# Minibinder variants against copper-containing nitrite reductase

Target, copper-containing nitrite reductase: MKRDPHTPSVDISRRCFLGQAGTGALLLGLGGLTLSEHAFATAPHSAGATTDSPVSPAAQAALVVAADPTRLPSPIQRKHSVHHDITLEAREVRGHLADGSVFDFMTWNGQVPGPMIRVRQGDTITLTVRSAASNTRPHSVDMHAVFGTGGGSSATLMPPGGSRREFFKCMYPGAFIYHCAVPNMDEHISRGMFGMIVVEPEDGLPPVDREFYLGQHELYTKEPFGSTGLLQFDYSSMEHEDPNFVLFNGTVGAFTGASALKAKVGETIRVFMVSGGPNLTSSFHPIGNVWKNCWPQGALANAPLHYVQTQSVPPGSCFVGEMELPVPETIKLVDHALTRVARKGLLAEIAVEGQANPGAYRAIS

Starting binder: MKKLSKEEEKEKKKIILTYKDGLEKFGFEVTDEIIKEVIEIAQSMGVNTAAEMKQNSGETIDKYMVKKMNE

Folding the sequences together gives this model.
Amino acid sequence: MKRDPHTPSVDISRRCFLGQAGTGALLLGLGGLTLSEHAFATAPHSAGATTDSPVSPAAQAALVVAADPTRLPSPIQRKHSVHHDITLEAREVRGHLADGSVFDFMTWNGQVPGPMIRVRQGDTITLTVRSAASNTRPHSVDMHAVFGTGGGSSATLMPPGGSRREFFKCMYPGAFIYHCAVPNMDEHISRGMFGMIVVEPEDGLPPVDREFYLGQHELYTKEPFGSTGLLQFDYSSMEHEDPNFVLFNGTVGAFTGASALKAKVGETIRVFMVSGGPNLTSSFHPIGNVWKNCWPQGALANAPLHYVQTQSVPPGSCFVGEMELPVPETIKLVDHALTRVARKGLLAEIAVEGQANPGAYRAIS
Amino acid sequence: MKKLSKEEEKEKKKIILTYKDGLEKFGFEVTDEIIKEVIEIAQSMGVNTAAEMKQNSGETIDKYMVKKMNE
Repeated sequence: MKRDPHTPSVDISRRCFLGQAGTGALLLGLGGLTLSEHAFATAPHSAGATTDSPVSPAAQAALVVAADPTRLPSPIQRKHSVHHDITLEAREVRGHLADGSVFDFMTWNGQVPGPMIRVRQGDTITLTVRSAASNTRPHSVDMHAVFGTGGGSSATLMPPGGSRREFFKCMYPGAFIYHCAVPNMDEHISRGMFGMIVVEPEDGLPPVDREFYLGQHELYTKEPFGSTGLLQFDYSSMEHEDPNFVLFNGTVGAFTGASALKAKVGETIRVFMVSGGPNLTSSFHPIGNVWKNCWPQGALANAPLHYVQTQSVPPGSCFVGEMELPVPETIKLVDHALTRVARKGLLAEIAVEGQANPGAYRAIS
Repeated sequence: MKKLSKEEEKEKKKIILTYKDGLEKFGFEVTDEIIKEVIEIAQSMGVNTAAEMKQNSGETIDKYMVKKMNE
């Protein structure tokens, strides 16, 4: 039986699971993705052979690197500062890139983007950063929310199997990137080593009905888009800033079609988007809607811009935006540099279901 | 030792600058001994020409850093 090549929208939270050094934390980190991992793990397996064989649910789940955009910490309601003990683990994992292809990703906690850290201005963090013993490269982390040498990169440089700790206070509100900060960081970020730390203002964020967390990045591969098998990283195309893949969350079509994100007419939703790059600025746009509220650069202490059609999100920065959903539609989240959408894999969809609103929009004919 | 052609010397200098630049940006002191060691790591990966060394320089530098941190 041939595999259906038209399941490009199926994205499965699949990872190699040697990347969580903390056993209990690893299991808790996967709890919110349990259904999506099992829902996608029915394809025959091809474990290093040229012939297809049934793939176990665990083997299919281990190949998913696309972080579930609905899995993020809840908005903060407390009115006082607290201390957090947080662990991040650098994990080099092979995962699904597109239909018929895999890639060797570098990740935080086995996912792209890495997990969102969400705290309140004035909170403190003891960060433990670990590198899985199975890794082959050095890793460190720079967090743009951190005041200190290299955003913490100097204190967190690790060989495989290493562990480092640092302490910092979250002094200024915003949505900030964190990323690997070794000398070869452009490659590491391209391969998936970035995420978001949100420092909420003391007064919190406005209430919304749903939140989604996305990361845009690009992969520089030797093989063109549409190739099968294990694709190889290409330093020459990275030097020329000419990637074959531009992605949300590491995987082509992860949130499209049957796997589209979901919302309802009458809701307000918030989107967090971190631009890992390493090179390309996103022109972030919701086809079929507008950003009712937009915080460029994740600058949450400021009043938002209103009714923004397209917002630039440069590498090393974040976006926070909100939409109202007055009509049923499928919103397409894109980079308006549209060759990246049409030919290089960048698309996420929000399926908005509910009652028609013909006074706001209707097709005639 | 066979004297390198003008073009071979130019390519050797490019390789050295590539490795030196990558290491020095992050505070590593780069000596001729260190460059020799980095080139030997590339060669152990089957990376032998100047073009191959440039194309694999990120992985080569990463492996050197791991070796250094484990000493």

Nothing was tested at the bench: all structures and effects on binding are a model's predictions.

## Helices 1 and 3 opposite target P183 and D234

The variant Q55L/N56P/D62S was far inferior by the score to the starting design, which remained the template. No reliable bound structure emerged. In helix 3 of the template, Q55 had hydrogen-bonded to target D234 and the S236 backbone, while D62 formed a salt bridge with target R137 and hydrogen bonds to N184 and H188. Losing these polar groups could have been costly, as could placing proline in a helix.

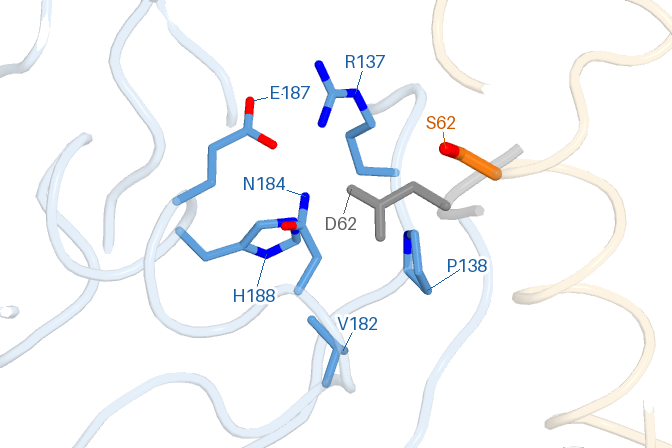
D62S near target R137, N184 and H188 in superposed designs, with the old side chain gray, the new one orange and target residues blue. These views use one predicted model apiece and draw its polar contacts as dashes; only those that persist from model to model count as bonds in the text.

F26I, in helix 1, proved superior and became the template. Phenylalanine had rested against target V182 and P183, whereas isoleucine met S154, L157 and P183. Binder L23 also gained contact with P183, suggesting a closer fit of the helix to this largely nonpolar patch.

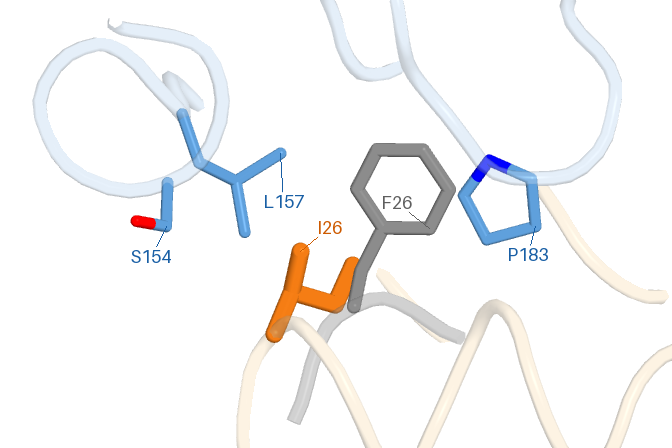
F26I with target S154, L157 and P183.

Q55E, in helix 3, scored far below that template. Glutamate gave up the amide's hydrogen bonds to target D234 and S236 and put a negative charge beside D234. Helix 1 also lost contacts with target S154, L157 and P183, so the cost may have extended beyond local repulsion.

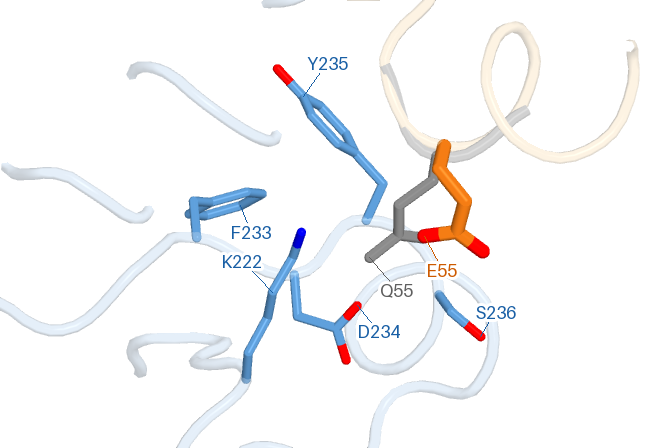
Q55E with target K222, D234, Y235 and S236.

V47I/Q55E was also far inferior. Binder position 47, in a loop, had no lasting target contact with either side chain. The binder shifted, leaving E55 only grazing target Y235 and separating I26 from target S154 and L157. A new salt bridge from binder E59 to target R137 apparently did not compensate.

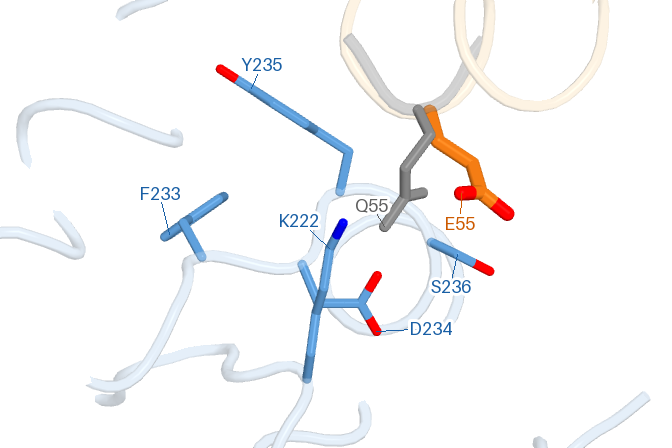
Q55E with target D234, Y235 and S236.

For Y19H/L23P/K54Y, the score was far inferior, and the binder could not be placed with confidence. The swaps replaced Y19, which lay against target P183 and N184; L23, which touched P183; and K54, which formed a salt bridge with target E239. Proline may also have distorted helix 1, but no single cause was isolated.

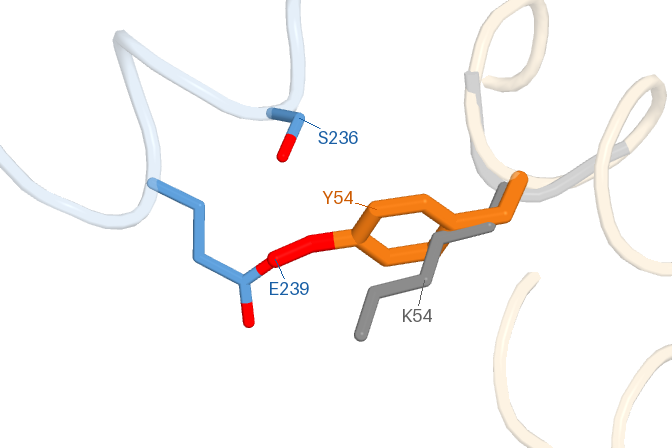
K54Y with target S236 and E239.

T18S/I26F/Q55E was superior by the score and was carried forward. Binder position 18 stayed clear of the target. The restored F26 kept isoleucine's partners and added target S140, A181 and V182, while binder K25 gained a hydrogen bond to the A181 backbone. E55 again sat beside target D234, so that pairing of like charges was tolerable in this background. Broader aromatic packing may have offset it, although the starting design also had F26, and the contacts did not reveal why it now fitted differently.

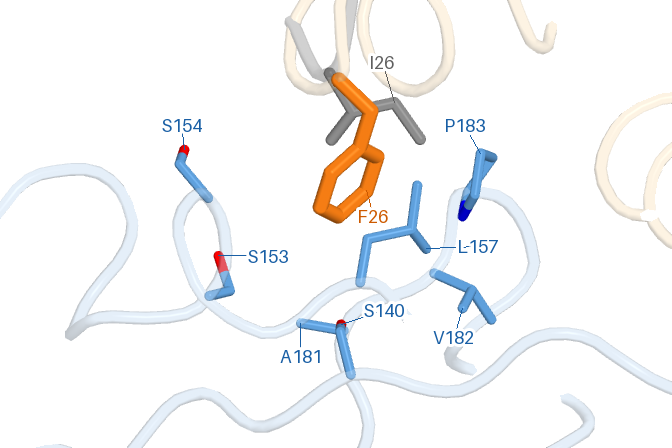
I26F with target S140, S154, L157, A181, V182 and P183.

## The nonpolar patch and its rim

M65F/M69F, in helix 3, was inferior to the new template. F65 lost methionine's contact with target L157, and F69 lost that with target P138. In helix 1, L23 parted from target P183, and F26 from A181 and V182. Rigid rings probably adapted less well than flexible methionines to this surface.

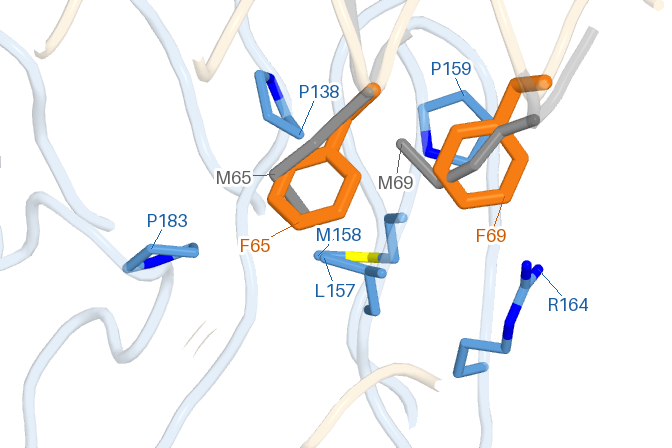
M65F and M69F with target P138, L157, M158, P159 and P183.

Y19E/K25W/F26L fell far below the template and gave no dependable complex. Together, the swaps removed the tyrosine against target P183 and N184, the lysine bonded to target S153 and A181, and the broadly packed phenylalanine. Placing glutamate near a proline ring may have added a cost.

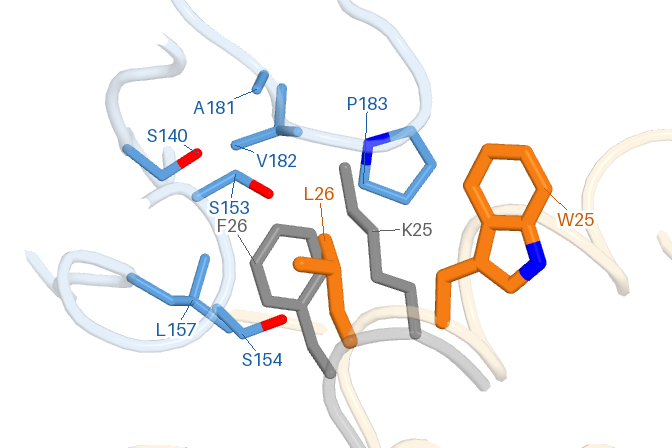
K25W and F26L with target S153, S154, L157, A181 and P183.

K25Y left the score essentially unchanged and was not retained. Tyrosine kept the hydrogen bond to target S153, exchanged the A181 backbone bond for bonds to the G150 and S154 backbones, and lay against T149 and S154. Binder F26 lost its own contact with S154, so the gains and losses may have cancelled.

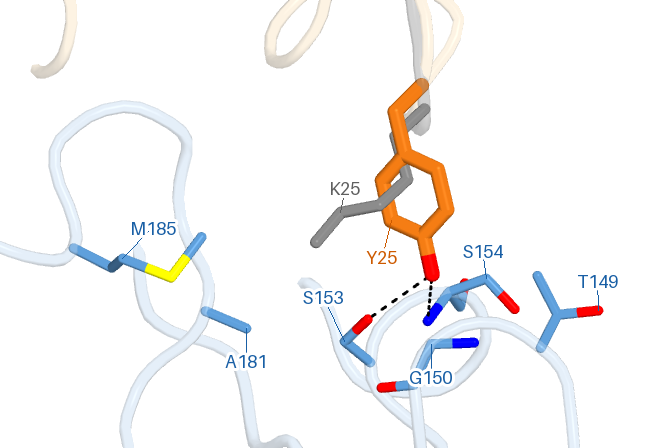
K25Y with target T149, G150, S153, S154 and A181.

The combination L23V/G58K/I61L was far inferior, with no trustworthy binding mode. Binder L23 had packed against target P183, which I61 only brushed. G58, in helix 3, had hydrogen-bonded through its backbone to target N184, and a long lysine may have obstructed so close an approach.

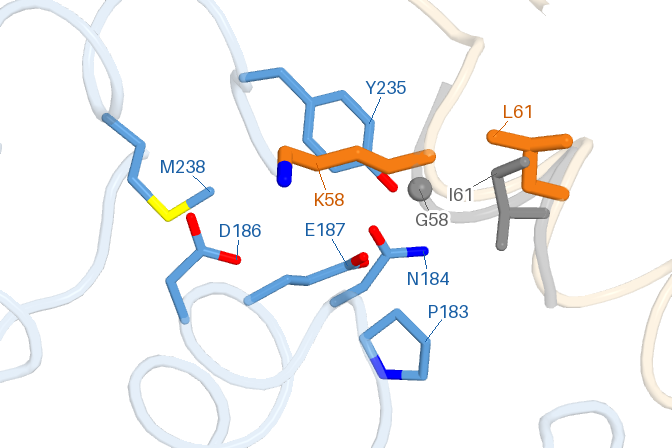
G58K and I61L with target P183, N184, E187 and Y235.

L23K alone was far inferior by the score and likewise yielded no credible complex. Leucine had offered a nonpolar surface to the ring of target P183. Lysine presumably brought a poorly solvated charge to that spot or disturbed the packing of the binder's own helices.

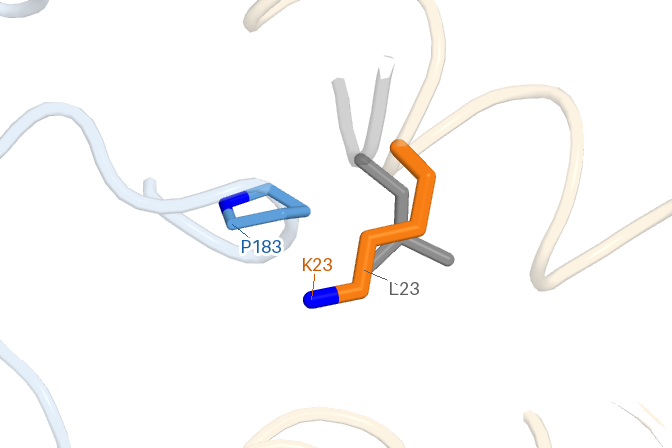
L23K with target P183.

G58H/E59N/M69F scored far worse than the template. H58 kept the backbone bond to target N184, added hydrogen bonds to N184 and D186, and touched E187, Y235 and M238. N59 bonded to target R137 and Y235, while F69 again lacked the P138 contact. However, binder Y19 and L23 both left target P183, and K25 lost its bond to target A181. The new polar contacts seemed a poor exchange for the seating of helix 1.

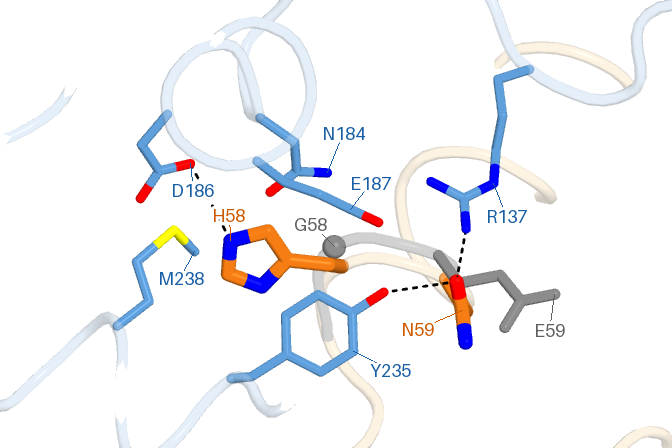
G58H and E59N with target R137, N184, D186, E187 and Y235.

K12M/K25H, both in helix 1, was superior and became the template. Neither residue at position 12 engaged the target consistently. H25 kept the hydrogen bond to target S153 and traded the A181 bond for packing against T149 and S154. A compact polar ring may have suited these small side chains, but its contribution was not separated from that of M12.

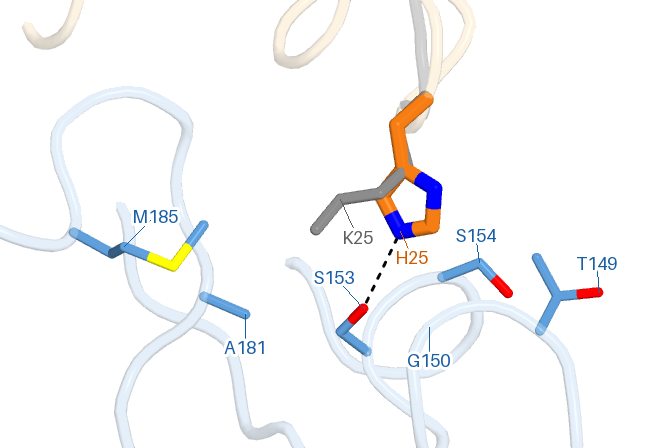
K25H with target T149, S153, S154 and A181.

## The polar face of helix 3 and the interface margins

D62R/V66L was far inferior to this template. R62 gained a salt bridge with target E187 and hydrogen bonds to Y235 and the P183 backbone. It lost aspartate's bonds to target N184 and H188, however, and faced R137 with a like charge. L66 added target P159 to valine's contacts. The binder moved and L23 lost target P183, suggesting that charge reversal, extra bulk or both had displaced it.

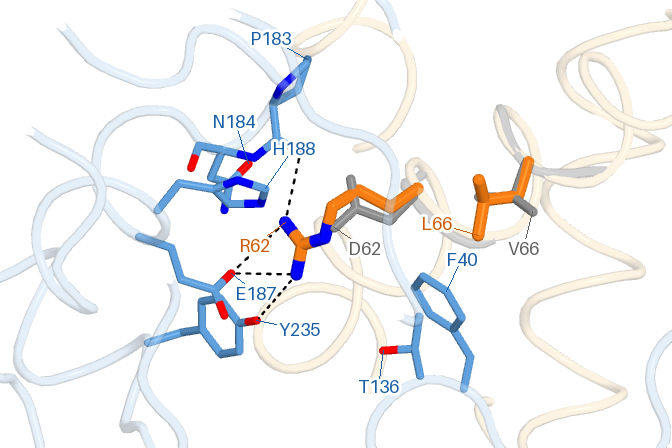
D62R and V66L with target P183, N184, E187, H188 and Y235.

With K54R the score was about level, and the template stood. By this stage binder K54 only skimmed target Y235, and arginine did the same. A swap that preserved charge at the periphery evidently altered little.

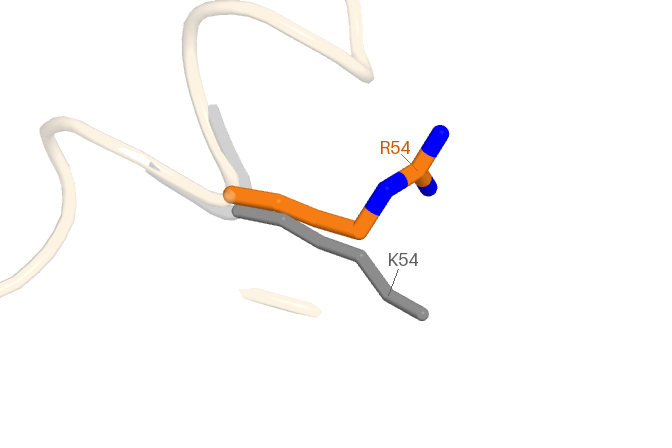
K54R, with no target residue near enough to be drawn.

H25K/M69L was also comparable to the template and was not adopted. K25 recovered the bond to the target A181 backbone but gave up packing on T149 and S154. L69 kept target L157 and P159 while losing M158, and binder F26 lost target S153. This result cautioned against crediting histidine alone for the earlier gain.

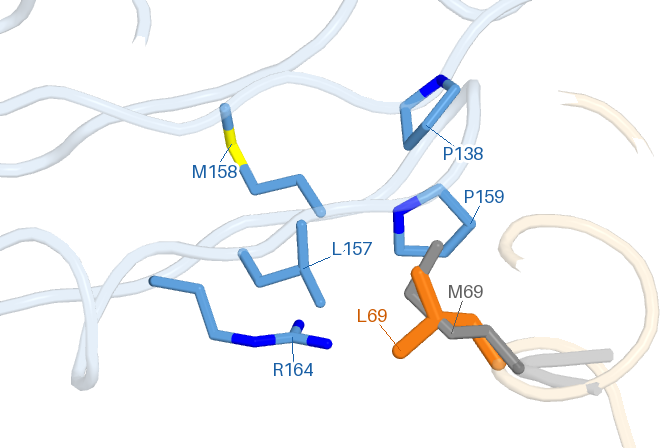
M69L with target L157, M158 and P159.

Y19H/G22D/N70K was far inferior by the score. H19 did not maintain tyrosine's contacts with target P183 and N184, and D22 set a carboxylate against P183, which glycine had scarcely reached. Position 70, in helix 3, remained marginal, grazing target P160 instead of P159. Binder L23 lost P183, and F26 lost target S140 and A181, consistent with a loosened helix 1.

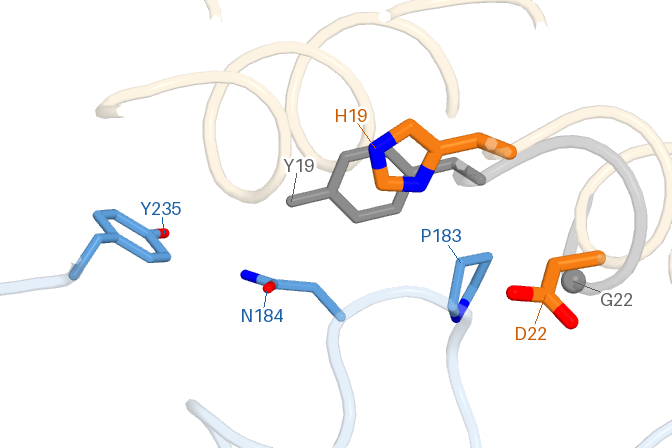
Y19H and G22D with target P183 and N184.

## The interface as a whole

The best design was the template that followed K12M/K25H. It differed from the start by K12M/T18S/K25H/Q55E, was far superior by the score and had a confidently predicted interface.

Final binder: MKKLSKEEEKEMKKIILSYKDGLEHFGFEVTDEIIKEVIEIAQSMGVNTAAEMKENSGETIDKYMVKKMNE

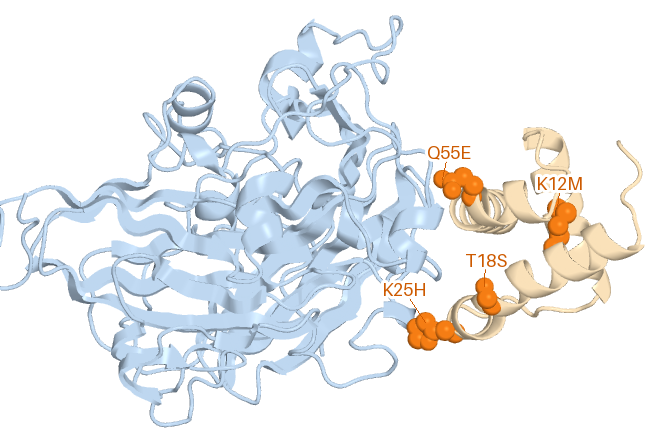
The final complex, with the target pale blue, the binder pale orange and side chains differing from the start as orange spheres.

The predictions favored nonpolar cover around target P183 and L157, supplied by binder Y19, L23, F26, F28, I61 and M65. Leucine was strongly preferred to lysine at position 23, and many inferior variants lost its contact with P183. Position 26 accepted isoleucine or phenylalanine, depending on background. Binder M65, V66 and M69 covered target P138 and L157–P160; leucine appeared tolerable at 69, whereas both variants with phenylalanine there were inferior.

On the polar side, the predictions favored keeping G58 close to target N184 and the short, acidic D62 paired with target R137, N184 and H188, although neither was swapped alone. Binder position 25 accommodated lysine, tyrosine or histidine, each hydrogen-bonding to target S153. E55 depended on context: in the final model it formed a salt bridge with target K222 and bonded to the Y235 and S236 backbones, despite lying near D234.

The changes to avoid, judged mostly from combined swaps, were new charges against target P183, prolines within the helices, and bulky residues at binder positions 58 and 62. Added contacts did not improve predicted binding when they came at the expense of helix 1 packing.